Minibinder variants against transcription factor E of Haloarcula marismortui

The binder, a 73-residue protein with three helices, covered a mostly helical surface of transcription factor E, where leucines and methionines lay among charged side chains. All structures and binding outcomes here were computed rather than measured, and they may be mistaken.

Target sequence: MAFEELLEDPVIQKYLHELVGPKGMPVAAAPPDGEVTDEELAEELGLELNDVRRALFILYENDLATYRRLRDEDSGWLTYLWTFQYEKIPEQLQEEMHRLLDGLEERREYERENEFYLCEHCGIRFEFGEAMEFGFECPECGNQVETMENTRLVTAMENRLEELRDELNADVDVEA

Starting binder sequence: MKRFFRHDPFDDAAELRALLAALERIERIGREDGVPRSTVLRAMLYAMLAASLDPGGEEEDVEAFARRYERRR

Predicted complex (target, then binder):
Amino acid sequence: MAFEELLEDPVIQKYLHELVGPKGMPVAAAPPDGEVTDEELAEELGLELNDVRRALFILYENDLATYRRLRDEDSGWLTYLWTFQYEKIPEQLQEEMHRLLDGLEERREYERENEFYLCEHCGIRFEFGEAMEFGFECPECGNQVETMENTRLVTAMENRLEELRDELNADVDVEA
Amino acid sequence: MKRFFRHDPFDDAAELRALLAALERIERIGREDGVPRSTVLRAMLYAMLAASLDPGGEEEDVEAFARRYERRR
Repeated sequence: MAFEELLEDPVIQKYLHELVGPKGMPVAAAPPDGEVTDEELAEELGLELNDVRRALFILYENDLATYRRLRDEDSGWLTYLWTFQYEKIPEQLQEEMHRLLDGLEERREYERENEFYLCEHCGIRFEFGEAMEFGFECPECGNQVETMENTRLVTAMENRLEELRDELNADVDVEA
Repeated sequence: MKRFFRHDPFDDAAELRALLAALERIERIGREDGVPRSTVLRAMLYAMLAASLDPGGEEEDVEAFARRYERRR
């Protein structure tokens, strides 16, 4: 898949924008074929060199770019040659989706294992231990806190986790 | 700094309920429009991803994202 097609995807555009920010997006949206220096890229895009370097470093930390160093033996000058690795974007998004489902599962366990109390005036929810420490009165407003059932919430999370995990696993392409 | 503020869209009870409500809206739209179940589920996964990437606009972004996904059909 060519980088041009990947960059037309709104999800990928949002992903890159959130990674590099609005100042870095011109860099992220224009991956060259092959190796490029930060100076060449800055000149081509009409951008400040430091802004280009910042964007490239962010991409590097997220495995979307890599570099190698060239040193001129006579002068000692270092040149960084950058290569964009956007073929890794689908894998990165899939890994993030798995992480989110793992986090949702952890949240479900927390909700299942605890009893909660709600101050209806403030909209603040407390665990049982907190509510008991406060004598079952909201520390913000003094109103009585009351038990809050969360069985429907736990069931909703369980149903979603099951369906979404199955869908994500069914579309995993770890083979060719 | 967005990297340091990235969070799960279910870190507290209000965010969790908002996320689940958004996923239910995506399911309802898909059912009403006859969208294949697999496509609906993928839209839900992408909505969760979008919400985690932009916590400042998570609910509105999830709804807008679901509408864009529907129109791509």

Each step mutated the running best, initially the starting binder, and was compared with it. Throughout, mutated residues belong to the binder, and the partners they touched belong to the target.

1. Lys2Leu changed a loop residue with no steady partner, Ser38His a helix 2 residue hydrogen-bonded to Glu167, and Asp54Glu a loop residue salt-bridged to Lys14. Bearing these substitutions, the binder was predicted to bind the target less strongly, and they were dropped. Leu2 touched Asn62 and His38 kept the hydrogen bond, but Glu54 lost the salt bridge. The binder also shifted, taking its Phe10 off the target's Leu100 and Gly103, which may have contributed.

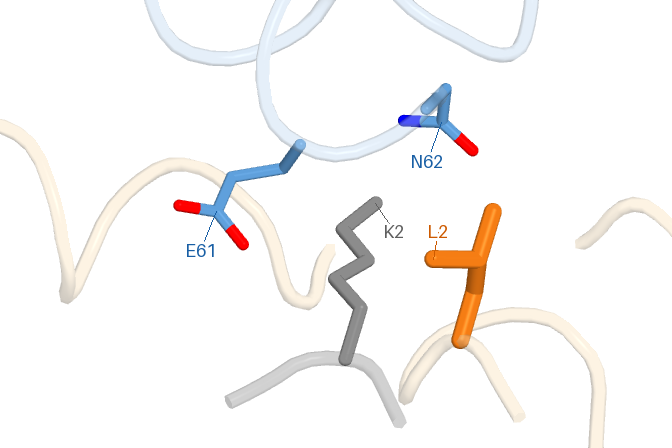
Lys2Leu near target Glu61 and Asn62, with the old binder laid onto the new pose, the old side chain gray, the new one orange and target residues blue. Dashes in these pictures mark polar contacts in a single prediction; the text follows the consensus of the predictions, so the two can differ.

2. Leu23Phe, in helix 1, replaced a leucine resting against Arg160, and Ser52Ala, in helix 2, a serine against Leu100. After these mutations, the binder likely bound far tighter, and it became the running best. Phe23 reached Leu164 as well as Arg160, while Ala52 stayed on Leu100. The ring probably covered more nonpolar surface, and alanine may have suited a leucine neighbour better than serine did, though neither was tested alone.

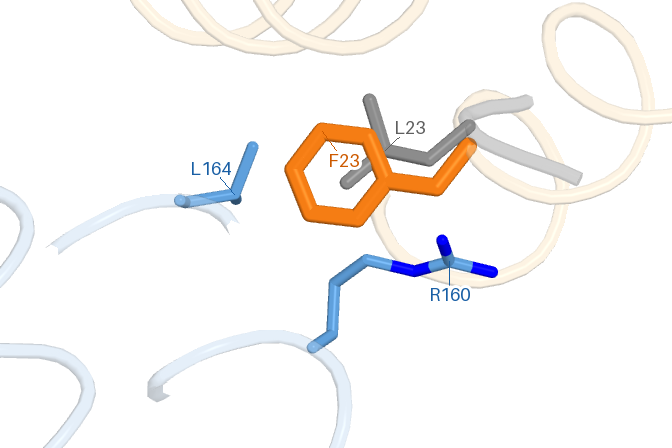
Leu23Phe beside target Arg160 and Leu164.

3. Phe10Pro altered a loop residue that lay on Leu100, Gly103 and Leu104 and made a backbone hydrogen bond to Arg107. Leu45Gly removed a helix 2 side chain touching Met97, Leu101, Leu164 and Leu168. With both introduced, predicted affinity fell sharply, and the pair was discarded. The binder could no longer be placed reliably on the target. Two hydrophobic anchors had probably gone at once, and glycine may also have destabilized the helix.

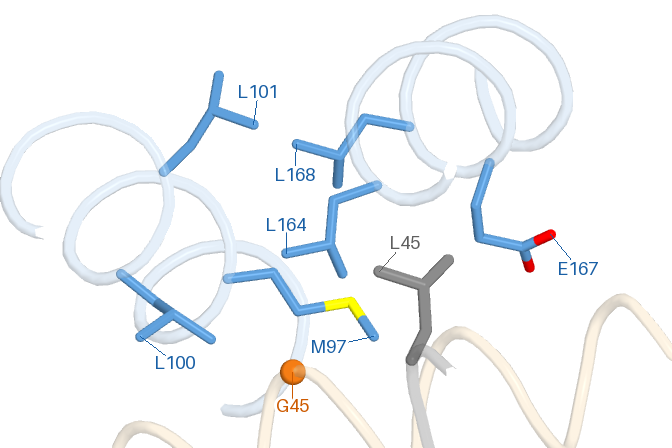
Leu45Gly with target Met97, Leu101, Leu164 and Leu168.

4. Phe4Met changed a loop residue lying against Tyr15, Leu93 and Glu96. Phe10Tyr added a hydroxyl to the ring on Leu100, Gly103 and Leu104, and Phe23Tyr to the ring on Arg160 and Leu164. With these mutations, the binder likely ranked far below the running best, which stood. In a shifted pose, Met4 met Leu100, Tyr10 moved to Ile124 and Glu140, and Tyr23 lost Leu164. Hydroxyls may have been costly to bury among leucines, but the three effects could not be separated.

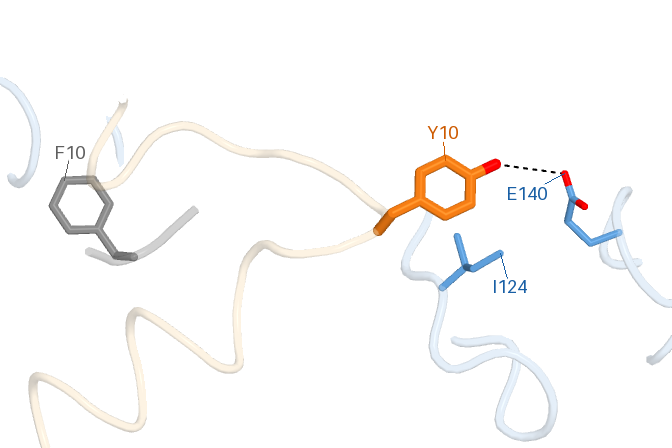
Phe10Tyr with target Ile124 and Glu140, the old binder overlaid on the new pose.

5. Asp12Thr changed a loop residue grazing Arg107, Ala13Leu a helix 1 residue grazing Arg107 and Arg125, and Asp61Val a helix 3 residue salt-bridged to Lys14. Bearing these substitutions, the binder was predicted to bind more strongly and became the running best. Leu13 settled against Arg125, while Thr12 only brushed Arg107 and Val61 brushed Val11. Leucine lying along the arginine's aliphatic stem was one plausible contribution.

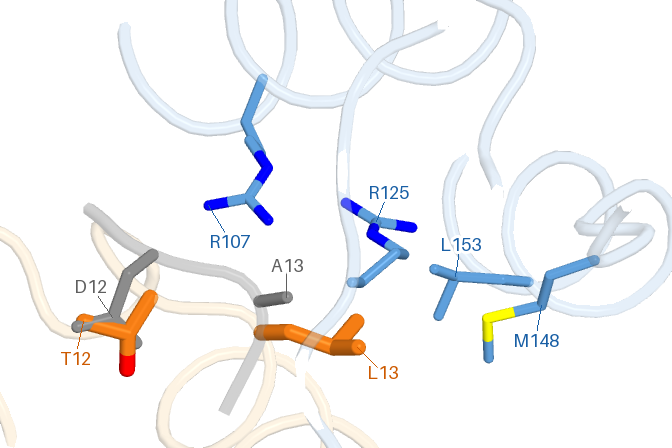
Ala13Leu and Asp12Thr near target Arg107, Arg125, Met148 and Leu153.

6. Met1Arg replaced the first residue, which had no lasting contact. After this mutation, the binder likely bound as before, so it was not kept. Arg1 formed a salt bridge with Glu106, but the bridge from binder Asp8 to target Arg99 disappeared. An ion pair at a flexible chain end probably added little.

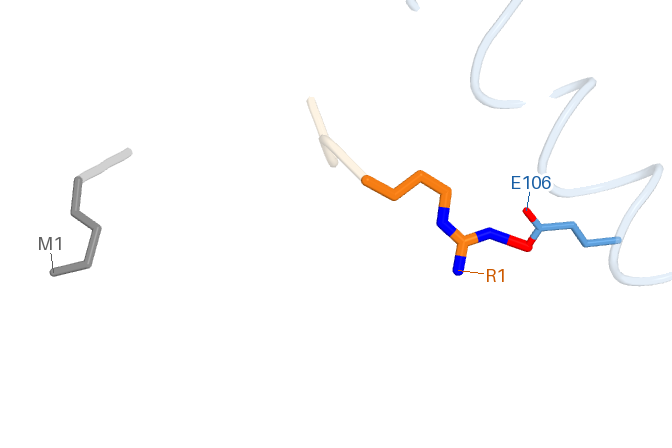
Met1Arg with target Glu106, the old binder overlaid on the new pose.

7. Met1Arg was next paired with Lys2Leu, whose lysine had only skimmed Asn62. With both introduced, predicted affinity held steady, and neither was retained. Arg1 hydrogen-bonded to the backbone of Glu61, and Leu2 found no regular partner, suggesting that the chain's tip contributed little.

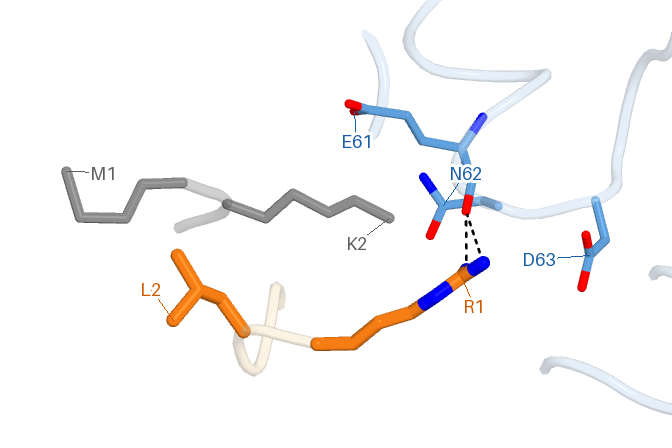
Met1Arg and Lys2Leu near target Glu61, Asn62 and Asp63, the old binder overlaid on the new pose.

8. Glu24Gln neutralized a helix 1 residue salt-bridged to Arg160. Arg42Lys changed a helix 2 residue that leaned on Glu167 and paired with Asp171. With these mutations, the binder likely ranked alongside the running best, which stayed. Gln24 hydrogen-bonded to Arg160 and Lys42 formed a salt bridge with Glu167, so the new polar contacts apparently made up for the old.

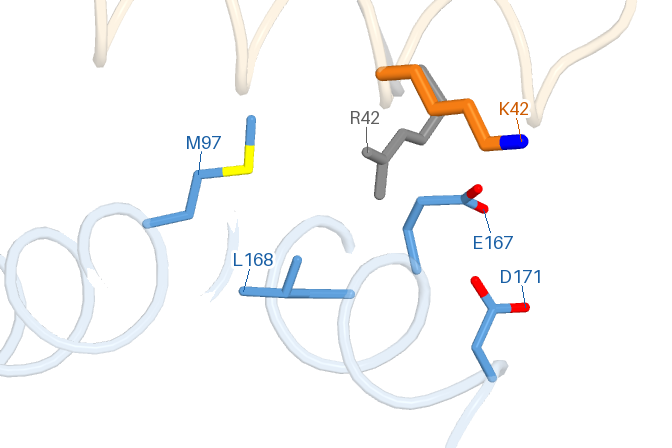
Arg42Lys with target Met97, Glu167, Leu168 and Asp171.

9. Met44Asp replaced a helix 2 methionine lying against Arg160 and Leu164. Bearing this substitution, the binder was predicted to bind far less strongly, and methionine was retained. No dependable bound arrangement emerged. Despite the nearby arginine, the site probably needed a long nonpolar side chain, and a short carboxylate would have been costly to strip of water.

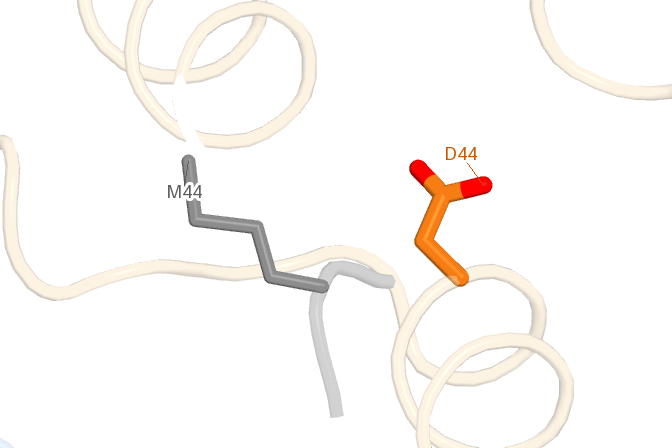
Met44Asp, with the old binder overlaid on the new pose.

10. Phe5Lys and Arg6Glu changed the opening loop, where Phe5 grazed Tyr15 and Arg6 had no stable partner. After both mutations, the binder likely bound as before, and they were set aside. Lys5 only brushed Glu18 and Arg99, and Glu6 stayed free, so there was probably little contact to lose or gain.

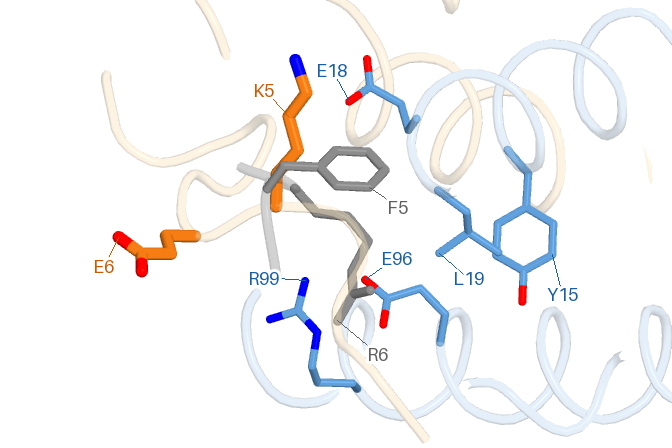
Phe5Lys and Arg6Glu near target Tyr15, Glu18, Glu96 and Arg99.

11. Arg6Gln changed the same unengaged arginine, Met48Trp a helix 2 residue on Leu100 and Leu101, and Asp54Tyr the aspartate paired with Lys14. With these introduced, predicted affinity fell, and all were dropped. Gln6 stayed free, Trp48 additionally reached Leu104 and Leu164, and Tyr54 traded the salt bridge for a hydrogen bond and packing. Binder Phe10 lost target Leu100, so crowding by tryptophan or the missing charge may have outweighed the added contacts.

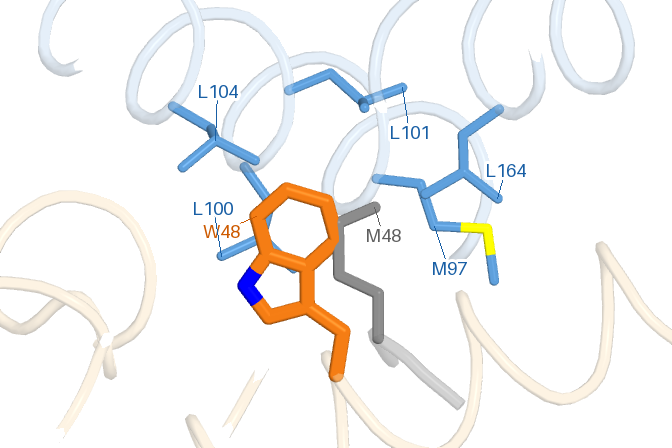
Met48Trp among target Met97, Leu100, Leu101, Leu104 and Leu164.

12. Phe5Arg replaced the ring grazing Tyr15, Leu20Ile a helix 1 residue on Met157, and Leu41Val a helix 2 residue on Glu163, Leu164 and Glu167. With these mutations, the binder likely ranked level with the running best and did not replace it. Arg5 paired with Glu96 but sat near the like-charged Arg99, Ile20 moved to Ala156, and Val41 kept the same partners. The conservative swaps seemed tolerated, and the charge effects may have cancelled.

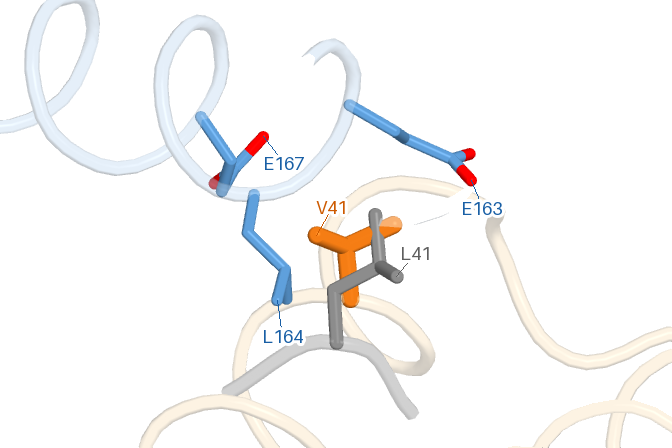
Leu41Val beside target Glu163, Leu164 and Glu167.

13. Asp8Gln changed a loop residue salt-bridged to Arg99, and Leu53Lys a helix 2 residue nestled against Lys14, Tyr15 and Glu18. Bearing these substitutions, the binder was expected to bind less strongly, and neither was carried forward. Gln8 merely skimmed Gly103, while Lys53 held only Glu18, hydrogen-bonding to its backbone. The lost salt bridge, the lost packing against Tyr15, or both could explain this.

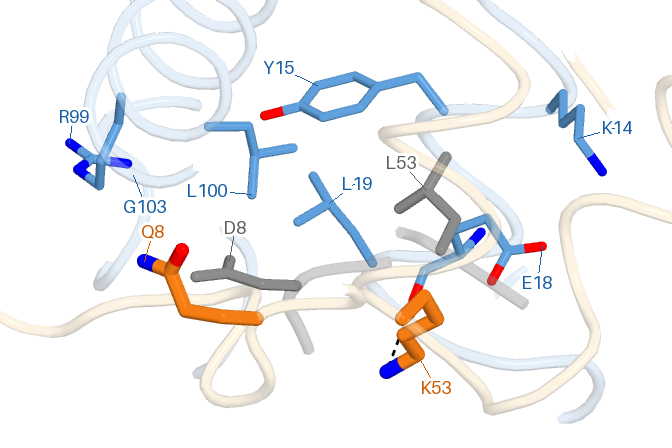
Leu53Lys and Asp8Gln with target Lys14, Tyr15, Glu18, Arg99 and Gly103.

14. Phe4Ala trimmed a loop residue that, in the running best, only grazed Asn62. After this mutation, the binder likely bound slightly tighter, and it became the running best. Ala4 tucked against Tyr15, Glu18 and Leu19, and binder Phe5 gained target Leu93. The smaller side chain may have let the loop settle closer.

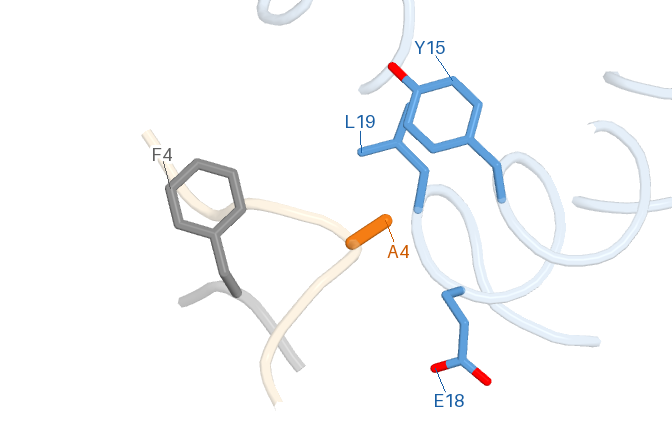
Phe4Ala with target Tyr15, Glu18 and Leu19, the old binder overlaid on the new pose.

15. Leu13Tyr replaced the leucine on Arg125, and Ser38Asn the serine hydrogen-bonded to Glu167. With both introduced, computed affinity held steady, and the running best stood. Tyr13 still lay against Arg125, whereas Asn38 only brushed Glu167. Either large side chain apparently served at position 13, and the hydrogen bond may have mattered little.

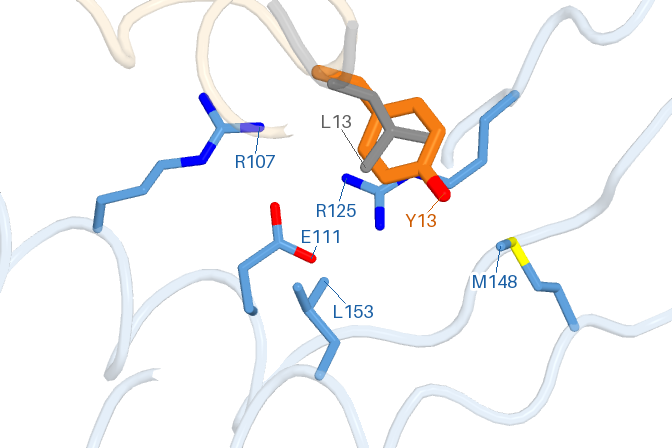
Leu13Tyr near target Arg107, Glu111, Arg125, Met148 and Leu153.

The best design overall came from step 14 and carried Phe4Ala, Asp12Thr, Ala13Leu, Leu23Phe, Ser52Ala and Asp61Val. It was predicted to bind far better than the start, with a confidently modelled interface.

Final binder sequence: MKRAFRHDPFDTLAELRALLAAFERIERIGREDGVPRSTVLRAMLYAMLAAALDPGGEEEVVEAFARRYERRR

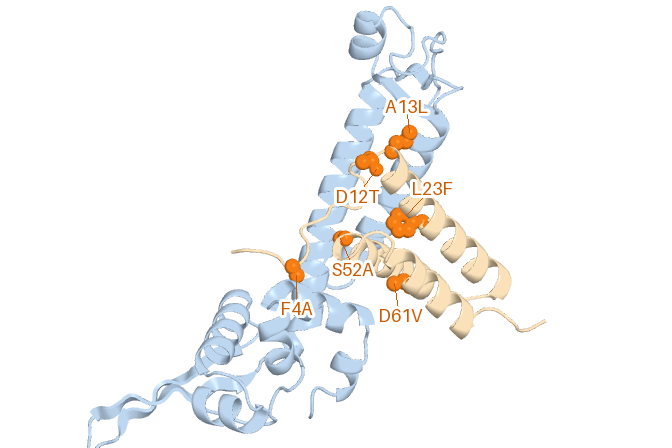
The whole final complex, with the target pale blue, the binder pale orange and side chains differing from the start as orange spheres.

The predictions favored a nonpolar binder face over the target's Met97, Leu100, Leu101, Leu104 and Leu164. The binder supplied it with Met44, Leu45, Met48 and Leu49 in helix 2, Phe10 in the preceding loop region, and the jointly introduced Phe23 and Ala52. At the edges, the favored binders had a large residue at position 13 against target Arg125, leucine at 53 against target Tyr15 and, by a small margin, alanine at 4. Their acidic Asp8 faced target Arg99, and their Glu24 and Glu27 faced target Arg160, although glutamine was tolerated at 24.

The predictions argued most directly against aspartate at binder position 44. From combined mutations only, they also disfavored proline at 10 with glycine at 45, tyrosines at 10 and 23, tryptophan at 48, replacement of Asp54, and lysine at 53 with glutamine at 8. New charges at positions 1, 5 and 6 brought no predicted gain.